Substitutions in a minibinder against MraZ

A lone tryptophan stands out in the binding site on MraZ, a transcriptional regulator from Bacteroidota, among leucines, isoleucines and charged side chains. The binder is a helical miniprotein of 66 residues. Nothing here is measured in a lab: the structures are computed, and each effect is judged by how a structure prediction model scores the interface.

Target sequence: MLIFSGEIRATFDEKGRVVLPADYKNQMGGNVPGGQLAIEIDRYEKCLNVYTMDEWEKRILKFRSKLNLNNREHSKILDGILRKCRIIAVPENCRFTVPANFLEFAGITKEVVFTGQLERLRIWDANEYQSYAGSLTECDDSYEQKFGGEELD

Starting binder: SISAEEAELLKGPMGPLVRILRKLFSPSDYARIRDRLIAKVRARGGVITPNEAIDIAREVLRELSQ

Folding the sequences together gives this model.
């Protein structure tokens, strides 16, 4: 059972490559299983999700169990999921390339933060992460102030 | 039993996707997907990158949804 936690800063080079932080490599068992990772554009936040291949498979198969669809509908849904994903080769030095359109989506130029989020990692532009972390503080304050304010318009 | 072509597909960058697709689809639909995957990998010279594996799988899925 894979559990990622913490925050680690890193830097993308000019060719869109970054080194997987050693702490996360160690949390995977000392190597990247199969020399591959799955990278996904996040649905809600301006960041990238990163899975080992085993965790990515588990995630994809959960969609089947939640959808009571025939095979043609599964084909369309799976295509929609795959359009947001890439399988990335990770060499022994753990420096891997992220596709340019994924970097553009996440607003990543150079400085990033890797965050652990249980079964997945996230890669954030450092400035986007600072904004996201600030919104978490505002959300906590909002919870205490908006008792009754969550009602419909 | 799996064919030599399917075994080769499973060994390469397509392997993770093939395992997923085999679990998601009926045997007859999976056979159609598998055969198209094999043909597309062969058309690219039999050597693909992991990133190309996603693109190839998407091509096959779009063909099946039309």
């Amino acid at each position: 059972m894979l559990i990622f936690s913490g925050e680690i800063r890193a830097t993308f080079d000019e060719k869109g490559r970054v080194v997987l932080p050693a702490d996360y490599k160690n949390q995977m068992g000392g190597n990247v299983p199969g020399g591959q990772l799955a990278i996904e554009i996040d649905r809600y936040e301006k960041c990238l999700n990163v899975y080992t291949m085993d965790e990515w498979e588990k995630r994809i198969l959960k969609f089947r169990s939640k959808l009571n669809l025939n095979n043609r509908e599964h084909s369309k849904i799976l295509d929609g999921i795959l359009r947001k994903c890439r399988i990335i080769a990770v060499p022994e030095n753990c420096r891997f390339t992220v596709p340019a359109n994924f970097l553009e989506f996440a607003g990543i130029t150079k400085e990033v933060v890797f965050t652990g989020q249980l079964e997945r990692l996230r890669i954030w532009d450092a400035n986007e992460y600072q904004s996201y972390a600030g919104s978490l503080t505002e959300c906590d304050d909002s919870y205490e102030q908006k008792f009754g304010g969550e009602e419909l318009d | 039993s799996i064919s030599a072509e399917e075994a080769e597909l499973l060994k390469g960058p397509m392997g993770p996707l093939v395992r997923i697709l085999r679990k998601l689809f009926s045997p007859s639909d999976y056979a159609r997907i598998r055969d198209r995957l094999i043909a597309k990998v062969r058309a690219r010279g039999g050597v693909i990158t992991p990133n190309e594996a996603i693109d190839i799988a998407r091509e096959v899925l779009r063909e099946l949804s039309q």

In the starting model, binder helix 2 lies against target M53, I60, L61 and that tryptophan, W56, while binder K23 pairs with target E57. Helix 4 runs along target L78, L82 and I87, with salt bridges from binder R58 and R62 to target D79 and from binder D55 to target R86. Every substitution is in the binder, and each variant is compared with the parent sequence, meaning the best one found up to that point.

1. F25N/P50I is predicted to be strongly deleterious. In the parent, loop residue F25 rests against target N71 and H74, and P50 in helix 4 meets target I87. The variant cannot be placed reliably on the target, so its contacts are unknown. Losing an aromatic ring or a rigid proline could each be responsible.

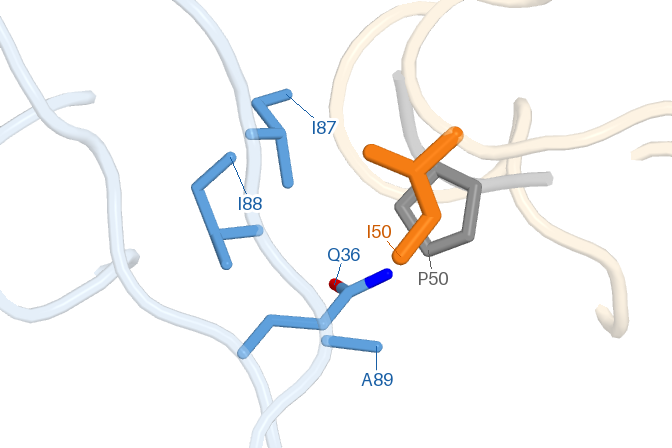
P50I beside target Q36, I87, I88 and A89, with the old side chain in gray, the new one in orange and target residues in blue. Only one of the repeated predictions is pictured each time, with dashes for its possible hydrogen bonds; the text follows the consensus of the predictions, so the two can differ.

2. K23E/I54M is inferior by the score. At position 23, the salt bridge to target E57 gives way to a backbone hydrogen bond with target K66. In helix 4, M54 keeps the isoleucine's contacts with target L82, R86 and I87 and adds W56 and C85. The wider reach does not bring a better design, and neither substitution can be singled out.

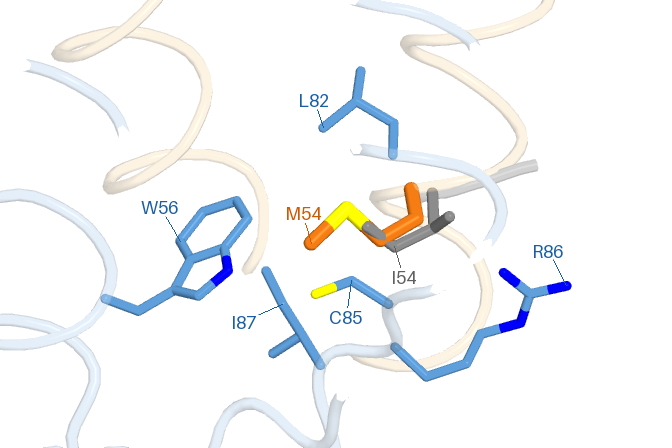
I54M among target W56, L82, C85, R86 and I87.

3. L17I/R58E is predicted to be deleterious, and it yields no dependable model of the complex. The parent's L17 touches target W56, while its R58 pairs with target D79 and lies along L82 and R83. A glutamate facing D79 would plausibly be repelled, though the branched isoleucine in helix 2 may also contribute.

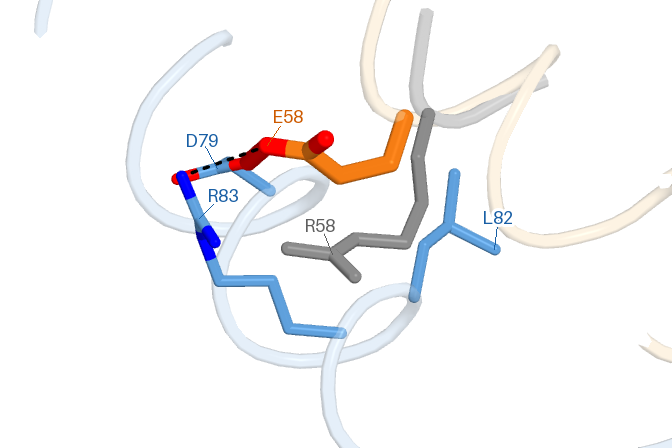
R58E near target D79, L82 and R83.

4. P50L/R58F is far inferior by the score. Again the binder's placement is uncertain. Phenylalanine cannot replace the salt bridge from R58 to target D79, and leucine alters the residue facing target I87. Either could account for the drop.

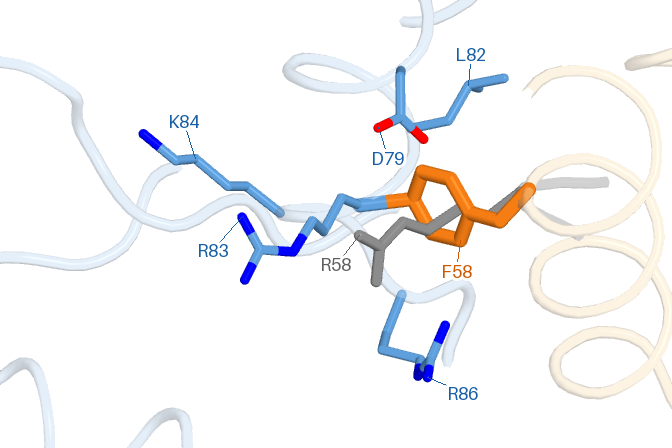
R58F with target D79, L82, R83, K84 and R86.

5. P16W/I20V is superior by the score and becomes the parent sequence. Where proline reaches only target M53, W16 also covers W56, I60 and I87. One turn along helix 2, the smaller V20 gives up target W56, keeps E57 and I60, and adds L61. The two may be complementary, with valine leaving room for a large ring on this hydrophobic patch. Elsewhere, binder N51 gains a hydrogen bond to the backbone of target I87, and binder K23 loses its salt bridge.

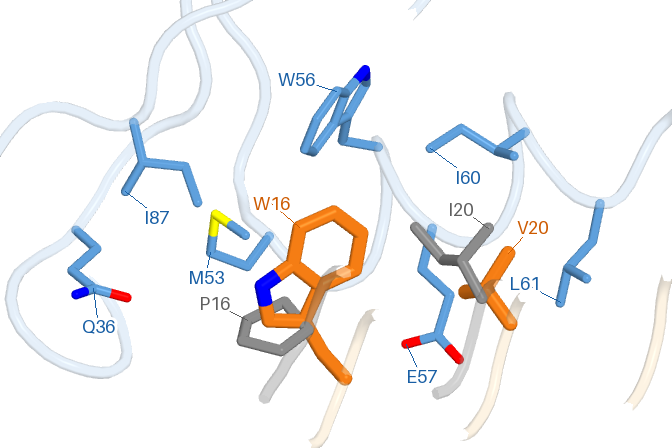
P16W and I20V with target M53, W56, E57, I60, L61 and I87.

6. For R58H/L64T, the prediction is strongly deleterious. Histidine keeps a hydrogen bond to target D79, but the salt bridge and the contact with target L82 are gone. Further along helix 4, leucine's contact with target L69 is replaced by a threonine that only grazes target S75. Both weaker charge pairing and lost hydrophobic contact are plausible causes.

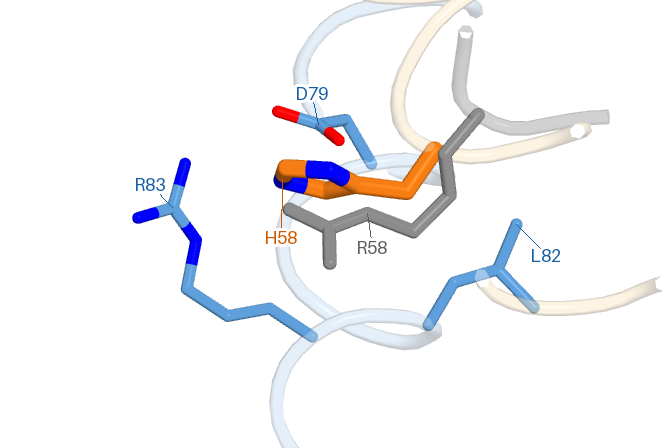
R58H next to target D79, L82 and R83.

7. R19N/L61W scores as far inferior to the parent. Position 19 only brushes target E57, before and after. Binder L61 sits against target L78, and the tryptophan extends to target L67, L69 and S75, hydrogen bonding to the last. These added contacts do not explain the loss. The ring may be too bulky, or the arginine's charge may be missed.

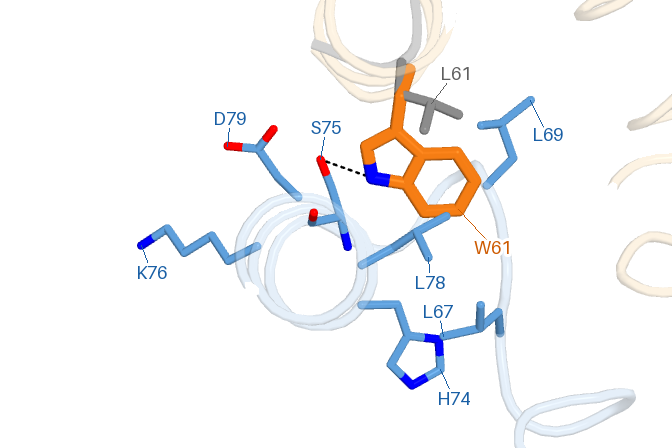
L61W among target L67, L69, S75, L78 and D79.

8. K23E alone is predicted to be beneficial and is carried forward. The parent's lysine touches target L61 and makes a backbone hydrogen bond with target K66. Glutamate keeps the L61 contact and forms a salt bridge with target R64, the likely source of the gain. This casts suspicion on I54M in variant 2, although K23 still paired with target E57 in that earlier parent.

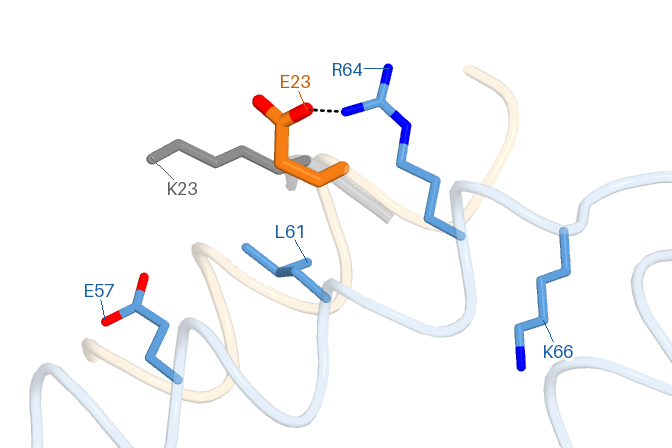
K23E with target E57, L61, R64 and K66.

9. By the score, V20I/A57L is inferior. L57 in helix 4 makes firm contact with target L82, which alanine only skims. I20 keeps target I60 and trades target L61 for E57. Meanwhile binder W16 loses target I60, L17 loses target L82, and R19 loses a salt bridge to target E57. The two larger side chains may be crowding their neighbors.

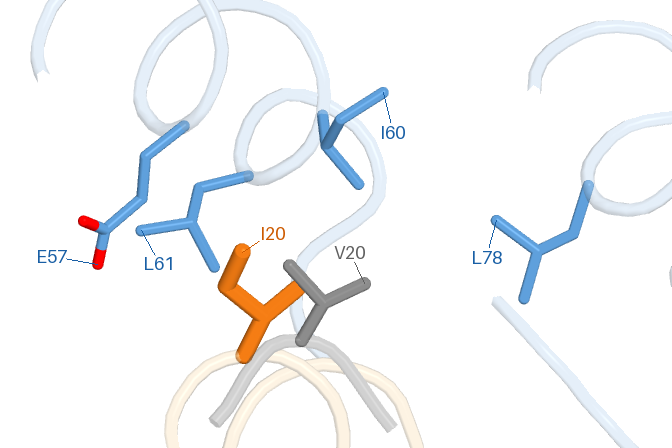
V20I beside target E57, I60, L61 and L78.

10. L17F/N51D is predicted to be highly deleterious. The parent's L17 touches target L82, whereas F17 has no lasting contact with the target. N51 lies against target R86 and I87 and hydrogen bonds to the I87 backbone, but D51 loses that bond and scarcely reaches either residue. Aspartate lacks asparagine's amide donor, which may matter more than having a negative charge near R86.

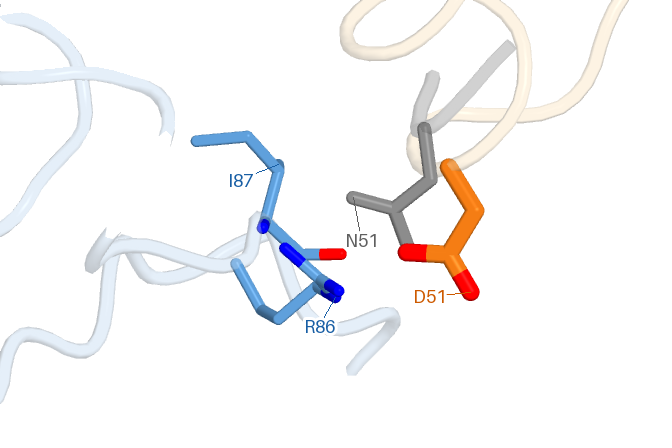
N51D near target R86 and I87.

11. I54F/S65R is much inferior by the score, and the model finds no convincing arrangement for it. In the parent, I54 fits against target C85 and I87, and S65 makes a backbone hydrogen bond with target R72. A ring could overfill the first position, and an arginine could be repelled at the second.

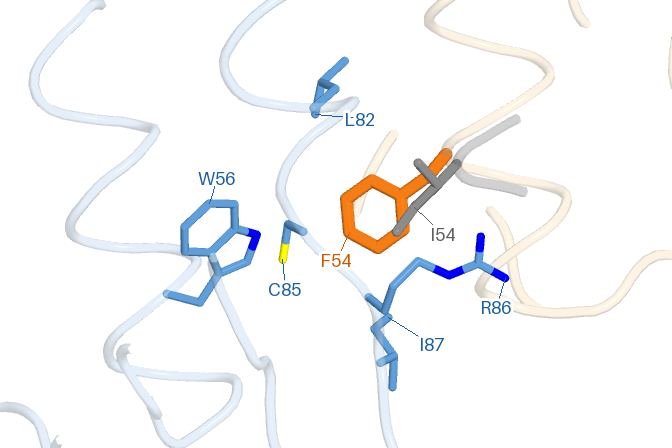
I54F with target W56, L82, C85, R86 and I87.

12. V47A is predicted to be neutral and is not adopted. Neither valine nor alanine at this loop position makes a steady contact with the target, which fits the outcome. Binder I54 picks up target L82 without evident benefit.

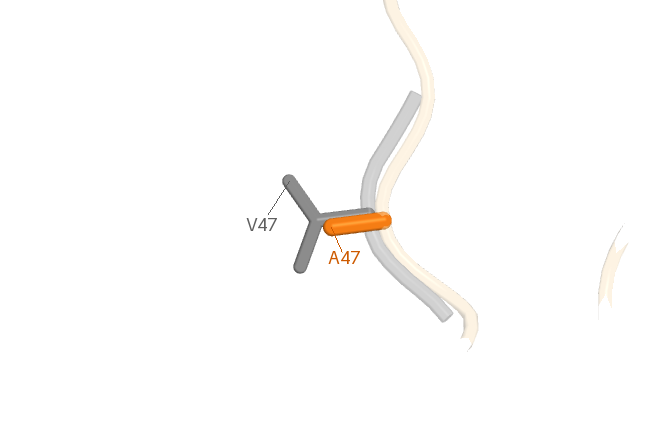
V47A, with no target residue close enough to be drawn.

13. The pair L17R/V20S is predicted to be severely deleterious, with no trustworthy binding pose. The parent's L17 meets target L82, and V20 meets target I60 and L61. Placing a charge and a hydroxyl against these greasy side chains probably spoils the hydrophobic face of helix 2.

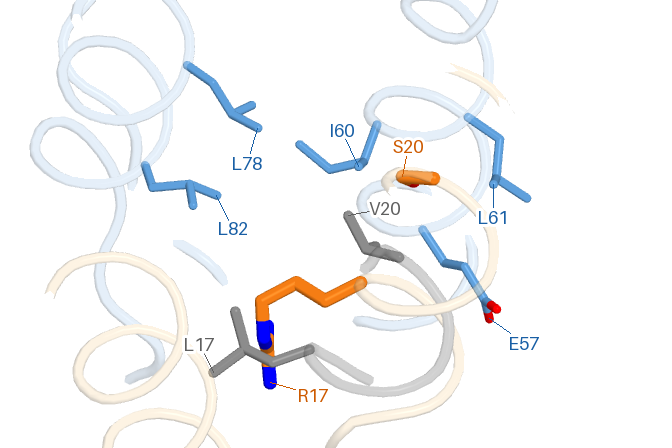
L17R and V20S with target E57, I60, L61, L78 and L82.

14. L17F/V47A is superior by the score, and both substitutions enter the parent sequence. Position 17 loses target L82, and neither new side chain holds a steady target contact, so direct contacts do not explain the gain. Binder L24 adds target H74 and I54 adds target W56, while a few other contacts lapse. Since V47A alone is neutral, F17 may act indirectly, by itself or together with A47. Its presence here also points to N51D as the likely problem in variant 10.

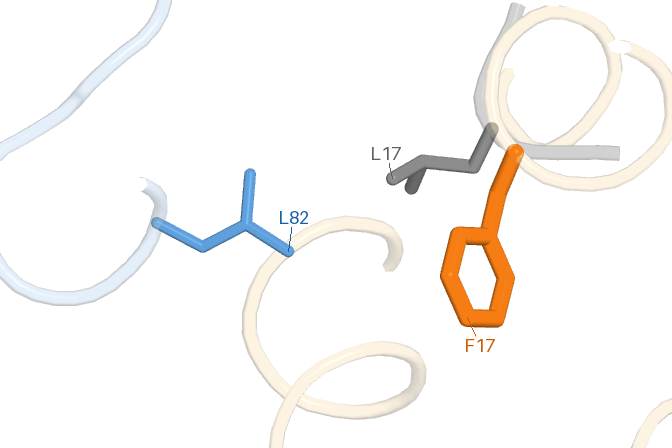
L17F near target L82.

15. L61T is far inferior by the score. The binder's leucine now spans target S75, L78 and D79. Threonine retains the last two but loses S75, and nearby binder S65 loses target K76. A short, polar, beta-branched side chain probably fills this space poorly and is less comfortable in a helix.

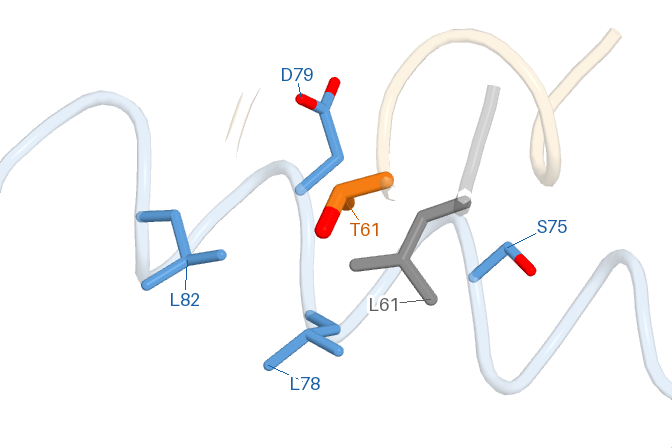
L61T with target S75, L78, D79 and L82.

16. L61Q is also predicted to be strongly deleterious, and its position on the target is unresolved. Glutamine suits helices and is long enough to replace leucine, so the likelier trouble is a polar amide against target L78.

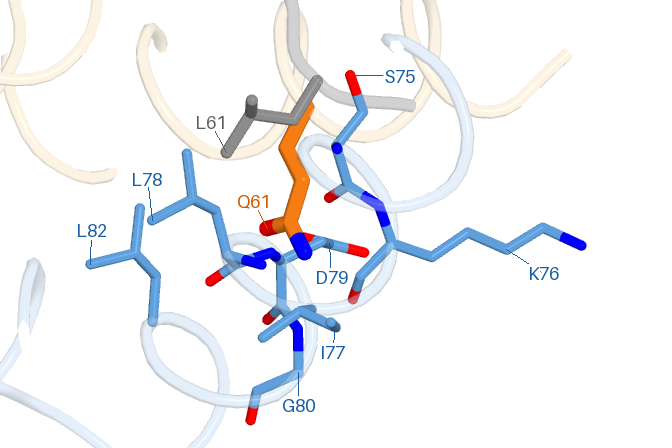
L61Q, laid onto the parent's pose, with target S75, K76, L78, D79 and L82.

17. L24H/Q66Y comes out inferior by the score. L24 in helix 2 nestles among target L61, F63, R64, H74 and L78. Histidine keeps only R64, adding a hydrogen bond to its backbone. At the binder's C-terminus, tyrosine loses glutamine's faint contact with target R72. The lost packing at position 24 seems the likelier cause, though it is not tested alone.

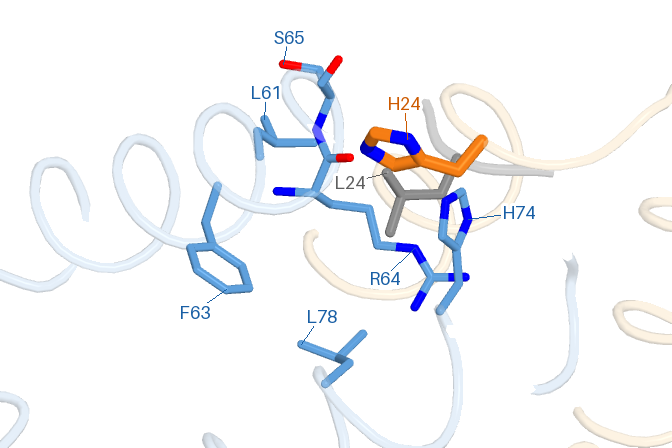
L24H among target L61, F63, R64, S65, H74 and L78.

18. L61I/Q66K is predicted to be deleterious by a wide margin. Isoleucine touches the same target S75, L78 and D79 as leucine, and binder K66 makes no stable contact. Binder N51 and S65, however, lose their packing against target I87 and K76. Branching close to the backbone may shift helix 4, but the added positive charge cannot be ruled out.

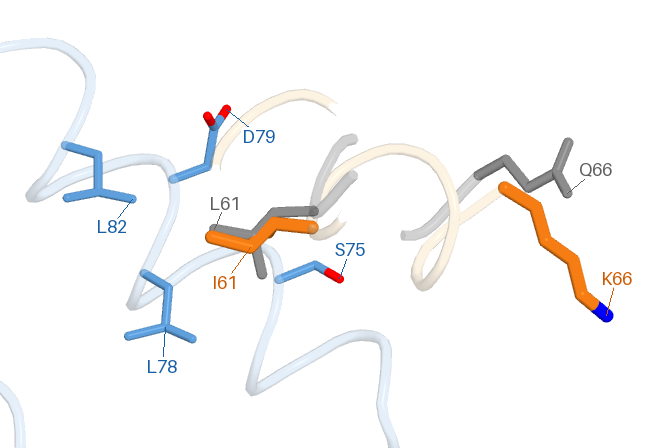
L61I and Q66K, with target S75, L78, D79 and L82.

The best design is variant 14, which carries P16W/L17F/I20V/K23E/V47A. It is far superior to the start by the score, and its interface is predicted with confidence.

Final binder: SISAEEAELLKGPMGWFVRVLRELFSPSDYARIRDRLIAKVRARGGAITPNEAIDIAREVLRELSQ

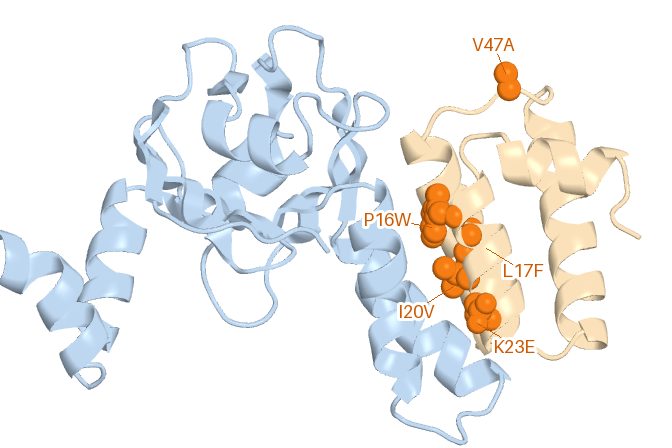
The whole final complex, with the target in pale blue, the binder in pale orange and side chains that differ from the start as orange spheres.

On helix 2, the predictions favor a hydrophobic face: a large ring at binder position 16 over target W56, I60 and L82, a compact valine at 20, and leucine at 24 reaching target F63, H74 and L78. Glutamate is favored at 23, opposite target R64. Phenylalanine at 17 accompanies a gain that its contacts leave unexplained.

On helix 4, the predictions favor asparagine at 51 for the backbone of target I87, isoleucine at 54, arginine at 58 for target D79, and leucine at 61 against target L78. The evidence is most direct at 61, where two single substitutions are each predicted to be strongly deleterious; at the other three it comes from paired changes. Binder D55 and R62 add modelled salt bridges to target R86 and D79 but are untested. The predictions argue against polar side chains on the hydrophobic face, removing the charge at 58, and enlarging helix 4 residues merely to add contacts.